The starting design is a 70-residue minibinder that lays its third strand and its first helix against the target, a GIY-YIG nuclease family protein from a Candidatus Bathyarchaeota archaeon. Every structure and binding effect described here is computed, and none has been measured.

Target sequence: MKKKFVYIHISSLGDDVRIVSVSSTLPNAMGKTAKFMERHELDKGYRLNAIEKWEQNSESELPEEIWEYKFTRIDKPKRWVSSKEKRQLTS

Starting design: QSLRERFRFEGFNRDGVLYAKAIDRRTGEVVRRFEFEVDIPMPDTDEEEELPDEIQDALAKSLARYGLRQ

Computed backbone of the complex, before any changes:
Amino acid sequence: MKKKFVYIHISSLGDDVRIVSVSSTLPNAMGKTAKFMERHELDKGYRLNAIEKWEQNSESELPEEIWEYKFTRIDKPKRWVSSKEKRQLTS
Amino acid sequence: QSLRERFRFEGFNRDGVLYAKAIDRRTGEVVRRFEFEVDIPMPDTDEEEELPDEIQDALAKSLARYGLRQ
Repeated sequence: MKKKFVYIHISSLGDDVRIVSVSSTLPNAMGKTAKFMERHELDKGYRLNAIEKWEQNSESELPEEIWEYKFTRIDKPKRWVSSKEKRQLTS
Repeated sequence: QSLRERFRFEGFNRDGVLYAKAIDRRTGEVVRRFEFEVDIPMPDTDEEEELPDEIQDALAKSLARYGLRQ
């Protein structure tokens, strides 16, 4: 039987940590997160937003993958960065 | 999975928003409330019911990981 996953949008600003959405697909989670971030733009980019991929009914204590919406370069817009992404080297 | 054994998660869906709570199985007290959007099919209802297993699992794991404070 095919594994099933859920995608959880976690938002944090300082001590304020909350679950904002639970979605069945990554695109749906990303769409809801984008809408949430639009409403909270006054946080001036300090609010952290992550999407966690969890396998249903798994005994794992860690998500399969995490995406963070963040800067990777000061001169480029924020983008989703996967926990499986290798650090890009400058050369 | 210890938080699933300690807590029961109940809630209801209204217009794509799930209103949920974690209930301590030993004391019956509500220890955490949640309000979040869902895209998983759930019927709208006025009655609080035990949440689908996949939602309970996700809430329990997130709660354990972050200690989502009130």

The binder's strand pairs with the target's through backbone hydrogen bonds from E37 to target V20 and V22, and binder D39 reaches the loop beyond. The helix lies across target I8, I10, V17, I19 and W54. Each design below adds one mutation to the reference, meaning the best design so far.

True or false: K61L, in the binder's helix, strengthens binding to the target?

Prediction: False; binding gets weaker. Lysine packs against target W54 and hydrogen-bonds to the backbone of target S58. Leucine keeps only the packing, and binder R65 also leaves target P63. It may offer too little in exchange for these losses, and K61 stays.

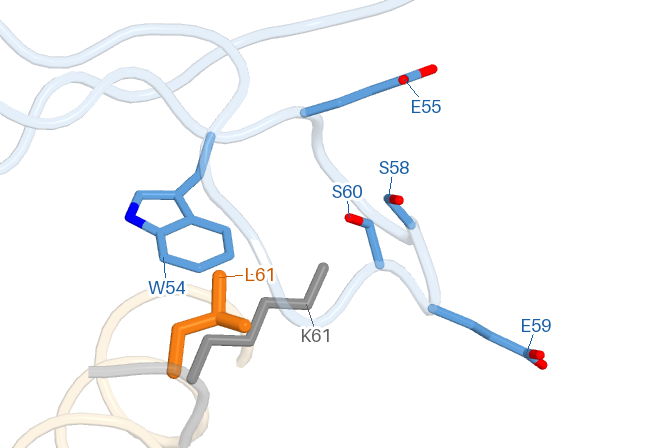
K61L near target W54 and S58, with the old side chain gray, the new one orange and target residues blue. Throughout, dashed lines are the polar contacts of just the one model drawn; the description keeps to bonds found in a majority of the models.

What is the binding consequence of L68Q, in the loop after the helix?

Prediction: Unaltered binding. Leucine rests on target V17, whereas the polar glutamine finds no lasting partner. That peripheral contact seems dispensable, but with nothing gained the reference stands.

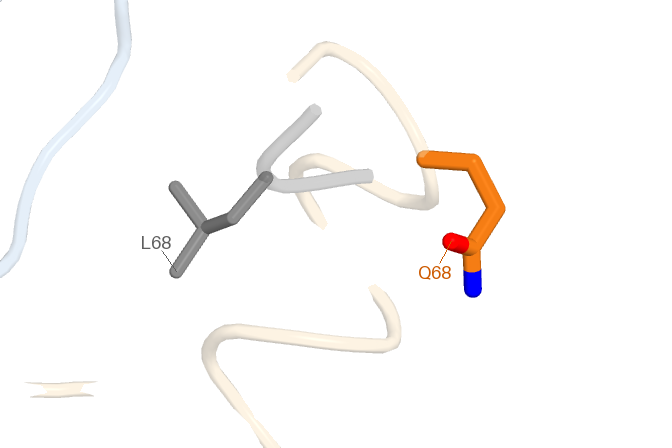
L68Q, with the old binder overlaid on the new pose and no target residue near enough to draw.

What does D39P, just past the binder's strand, do to affinity?

Prediction: Lowers it sharply. Aspartate packs against target S23 and S24 and hydrogen-bonds to S24 and N28. With proline, the binder cannot be placed with confidence, so its new contacts are unknown. Proline has neither a carboxylate nor a backbone NH, and it restricts the chain; any of these could matter. D39 stays.

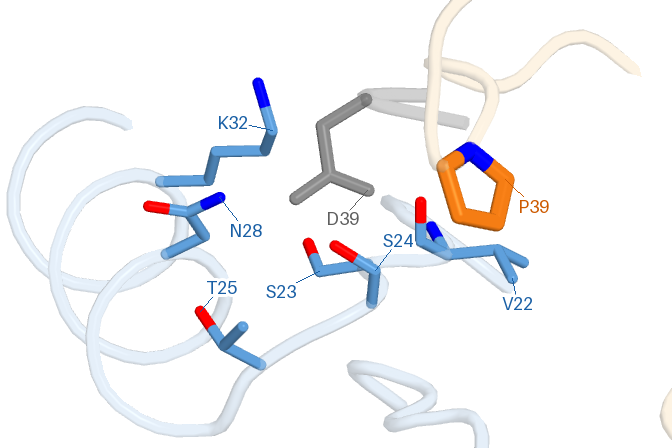
D39P overlaid on the earlier design's pose, beside target S23, S24 and N28.

Would the binder bind better or worse after V38M, in its strand?

Prediction: Neither; it should be similar. Valine only grazes target V22 and K32, while the longer methionine packs against V22. Target K32 trades its salt bridge from binder E37 to D39, and D39 stops packing on target S24. Extra nonpolar reach brings no net benefit, so valine remains.

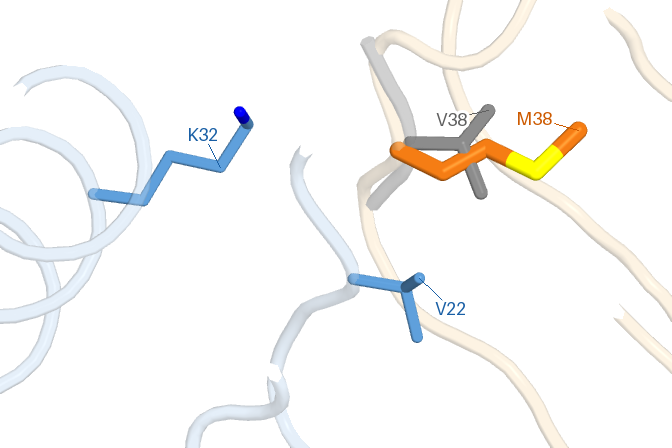
V38M beside target V22 and K32.

True or false: R69M, near the binder's C-terminus, strengthens binding?

Prediction: False; binding is essentially unchanged. Arginine just brushes target D15, and methionine makes no persistent contact. Helix contacts around target I19 and E52 rearrange without evident benefit, and the mutation is not kept.

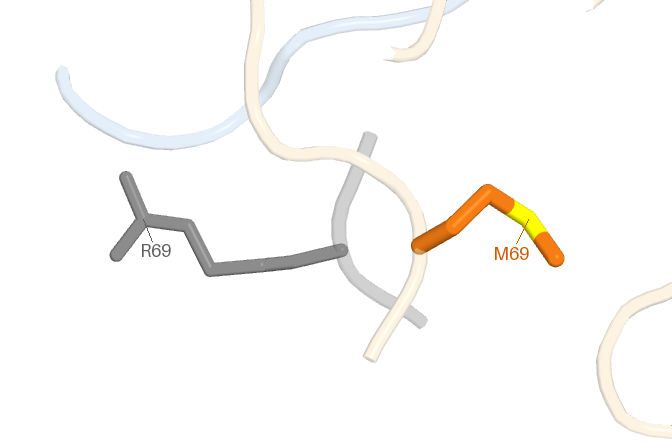
R69M, with the old binder overlaid on the new pose and no target residue within drawing range.

How would you summarise the effect of F34Y, in the binder's strand?

Prediction: Unaltered binding. Both rings pack against target I19, and the added hydroxyl finds no target partner. The salt bridge from binder E37 to target K32 disappears, as in several other neutral designs, suggesting that it contributes little. F34 stays.

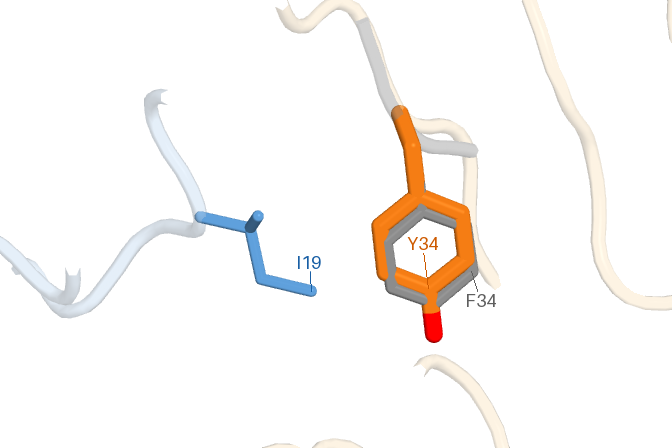
F34Y beside target I19.

What does S62F, in the helix, do to the binder's affinity?

Prediction: Raises it. Serine touches only target I19, while phenylalanine spreads over I10, V17, R18 and I19. The ring probably covers a largely hydrophobic patch that serine is too small and polar to use. Binder L59 also gains packing on I19, and binder D53 a hydrogen bond to target N57. This design becomes the reference.

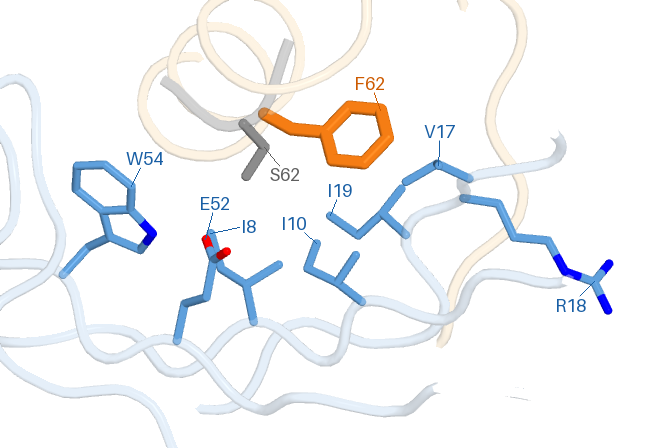
S62F among target I10, V17, R18 and I19.

Would binding be better or worse after F36L, in the binder's strand?

Prediction: Better. Leucine gives up phenylalanine's contact with target I19 but keeps V20 and V22. Meanwhile binder D39 gains a backbone hydrogen bond to V22 and a salt bridge to target K32, and binder A58 reaches V22. The smaller side chain may let the partners settle together more comfortably. L36 joins F62 in the reference.

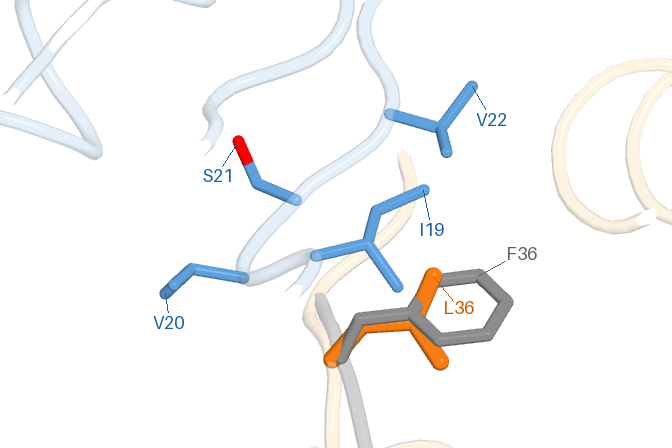
F36L beside target I19, V20, S21 and V22.

True or false: K61F, in the helix, strengthens binding?

Prediction: False; binding stays about the same. In this reference, lysine simply packs against target W54. The ring adds target V6 and E55, but binder D53, I55 and A58 each lose a contact, perhaps cancelling the gain. A nonpolar residue is therefore not always harmful here, although K61 remains.

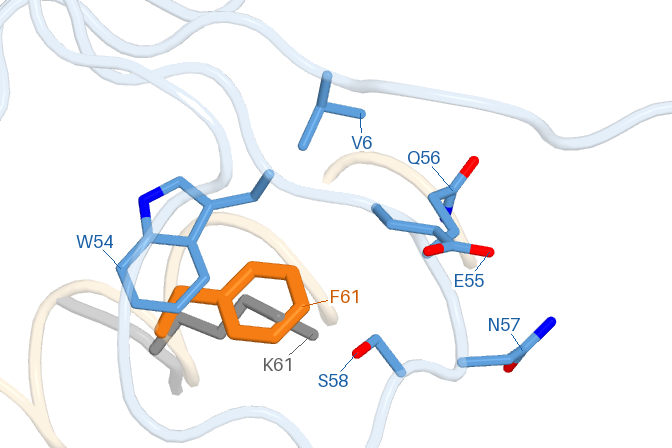
K61F near target V6, W54 and E55.

What is the binding consequence of I55V, early in the helix?

Prediction: Unaltered binding. Isoleucine reaches target V22, and valine, one carbon shorter, falls out of regular contact. That touch appears to be worth little, and the reference is unchanged.

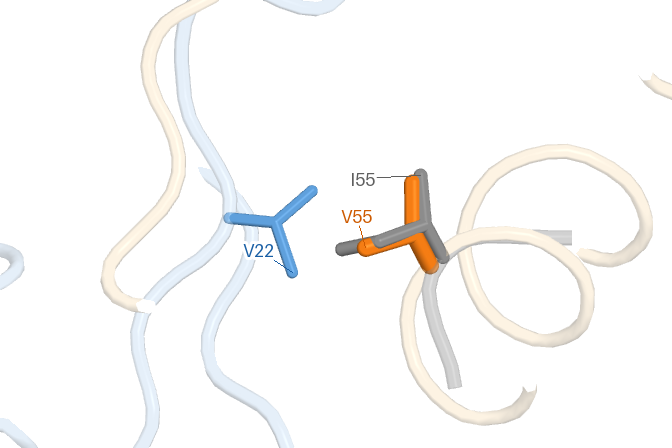
I55V near target V22.

What does F62L, in the helix, do to affinity?

Prediction: Lowers it greatly. Leucine packs against target I8 and I19 but abandons I10, V17 and R18. Binder R32 and D53 also lose hydrogen bonds to the target. Being hydrophobic is apparently not enough here; the site seems to need the bulk of a ring. F62 stays.

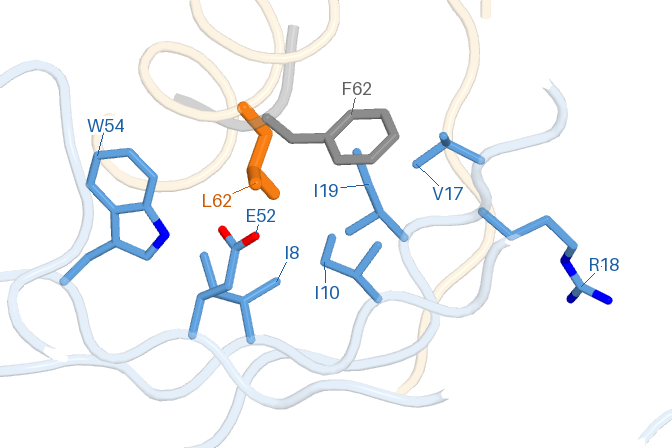
F62L among target I8, I10, V17, R18 and I19.

Would the binder bind better or worse after R32V, in its strand?

Prediction: Neither; it should be similar. Arginine hydrogen-bonds to the backbone of target V17, and valine makes no regular contact. The bond seems optional, so its loss alone is unlikely to explain the previous design. Arginine is retained.

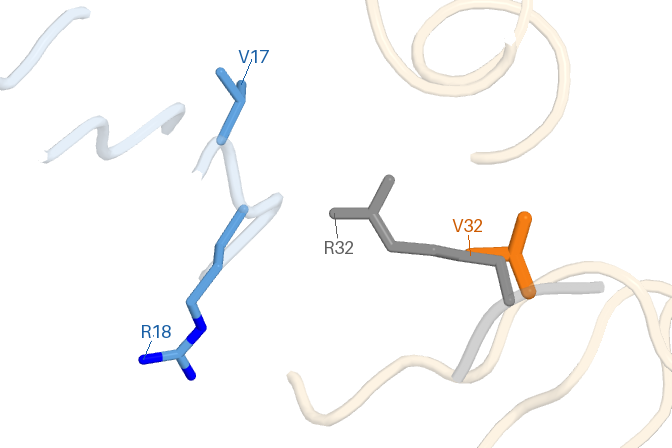
R32V near target V17 and R18.

True or false: V38T, in the binder's strand, strengthens binding?

Prediction: True, binding improves. Threonine swaps one of valine's methyl groups for a hydroxyl. Where valine hardly meets the target, threonine packs against V22 and hydrogen-bonds to its backbone. A few neighbouring contacts are lost, including D39's salt bridge to target K32. Since methionine also packed against V22 without benefit, albeit in an earlier reference, the hydrogen bond is the likelier cause. T38 is carried forward.

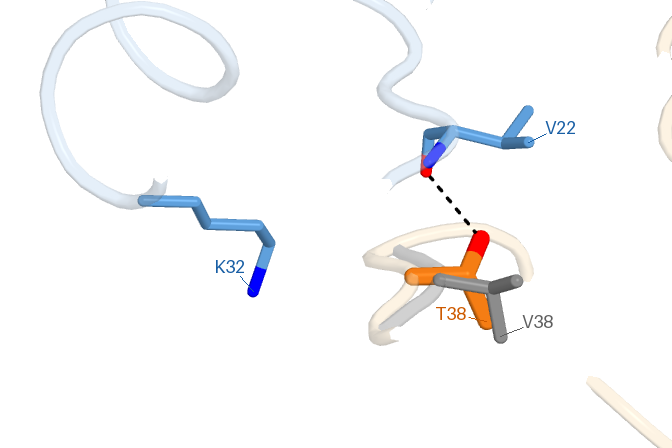
V38T beside target V22 and K32.

How would you summarise L36F, which restores the original strand residue?

Prediction: Reduced binding. The ring keeps leucine's contacts with target V20, S21 and V22 and adds I19, while binder A58 regains target I8. The added contacts do not explain the decline, though crowding is possible. Leucine is favored in both directions of the swap, and it stays.

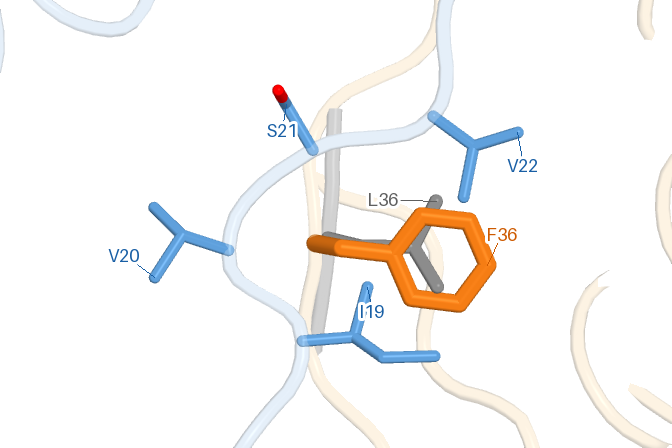
L36F beside target I19, V20, S21 and V22.

What does F62W, in the helix, do to affinity?

Prediction: Nothing meaningful; affinity holds steady. Tryptophan keeps target R18 and I19 but loses I10 and V17. Leucine lost those too and fared far worse, which suggests that aromatic bulk matters more than those particular partners. Phenylalanine remains.

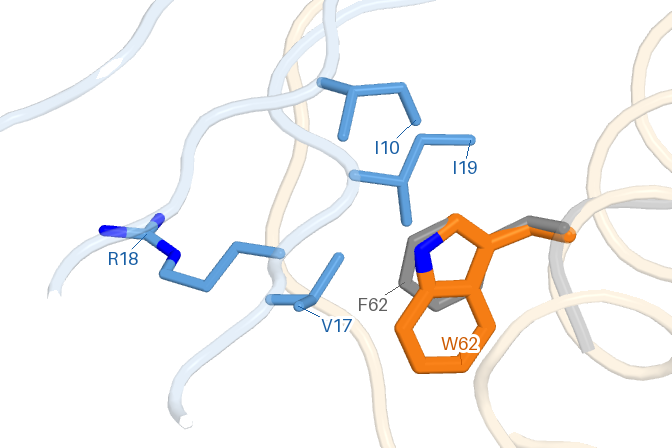
F62W among target I10, V17, R18 and I19.

Would binding be better or worse after Y66H, late in the helix?

Prediction: Neither; it should be similar. Histidine no longer packs against target E52, but like tyrosine it hydrogen-bonds to it and covers target I10 and V17. Either polar ring seems to suit this mixed surface, and Y66 stays.

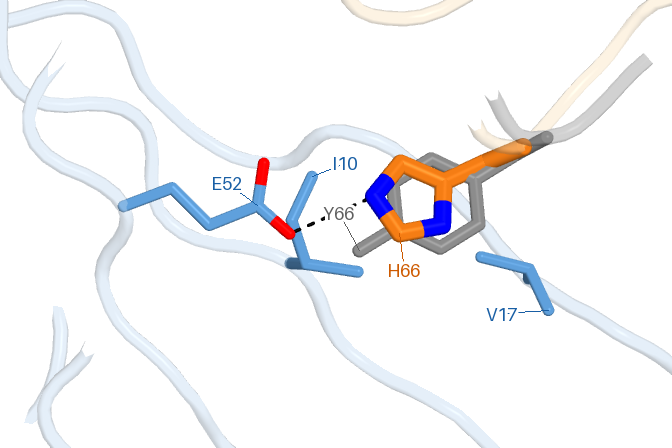
Y66H beside target I10, V17 and E52.

True or false: L51V, in the loop before the helix, strengthens binding?

Prediction: False; binding is essentially unchanged. Neither side chain stays in touch with the target. Binder D39 loses its backbone hydrogen bond to target V22 at no evident cost, and the reference stands.

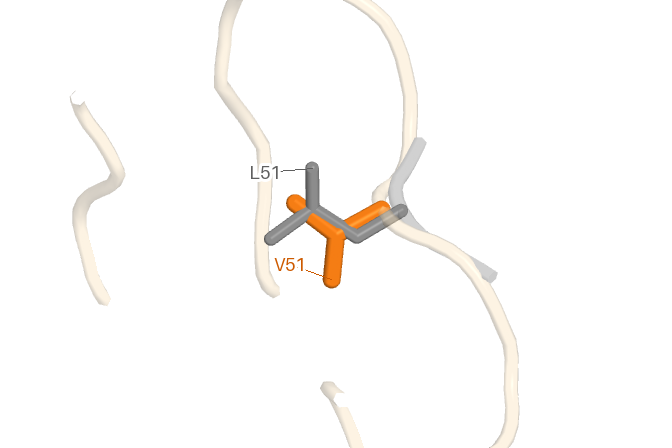
L51V, with no target residue close enough to show.

What is the binding consequence of E37M, in the binder's strand?

Prediction: Unaltered binding. Methionine loses glutamate's packing on target K32 and its salt bridges to target K32 and R39, yet the backbone hydrogen bonds to V20 and V22 persist. This position probably contributes mainly through strand pairing. E37 stays.

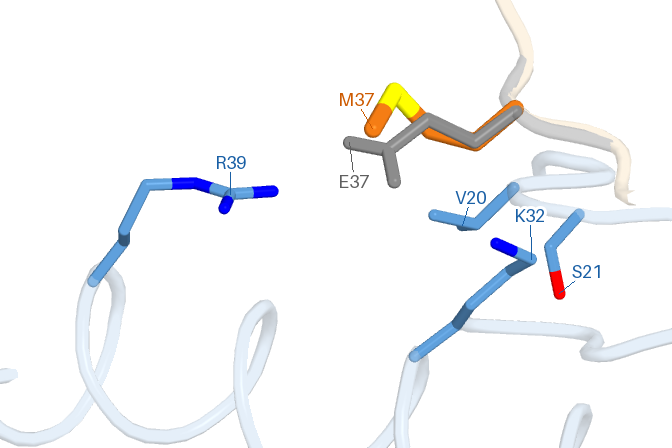
E37M near target V20, K32 and R39.

What does R65K, in the helix, do to affinity?

Prediction: Nothing meaningful. Lysine preserves the salt bridge to target E52 while giving up arginine's packing on target W54 and P63. A positive charge may be sufficient, and R65 is retained.

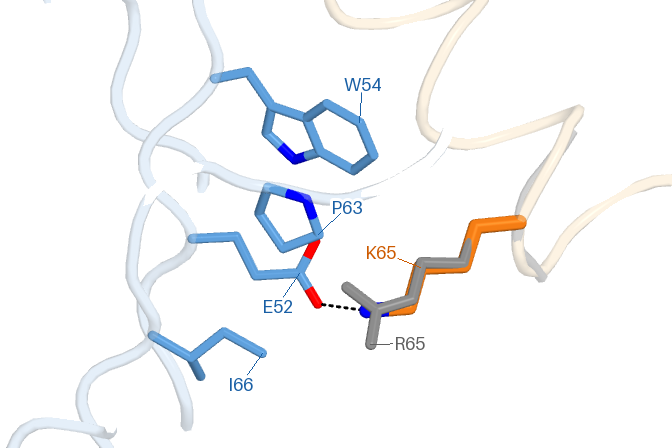
R65K near target E52, W54 and P63.

The best design overall carries F36L, V38T and S62F. It has a confidently modelled interface and is predicted to bind far better than the starting design.

Final design: QSLRERFRFEGFNRDGVLYAKAIDRRTGEVVRRFELETDIPMPDTDEEEELPDEIQDALAKFLARYGLRQ

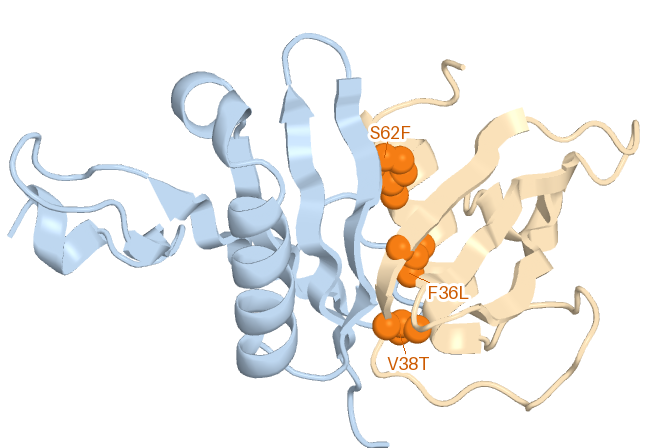
The final complex, with the target pale blue, the binder pale orange and the side chains that differ from the start as orange spheres.

So what does this target want? The predictions favor a binder strand paired with target V20 and V22, with leucine rather than phenylalanine at binder position 36, threonine at 38 to hydrogen-bond to the target backbone, and aspartate at 39 to engage target S24 and N28. On the helix, they favor an aromatic ring at 62 over the patch around target I19. Lysine or phenylalanine serves at 61, against target W54. Both residues tried at 65 are positive and both at 66 are polar rings, and all engage target E52.

The side chains at binder positions 32, 37, 51, 55, 68 and 69 appear more forgiving, and extra contacts alone are no guarantee of a gain. The predictions argue most strongly against proline at 39 and leucine at 62, and also against serine at 62, leucine at 61 and phenylalanine at 36.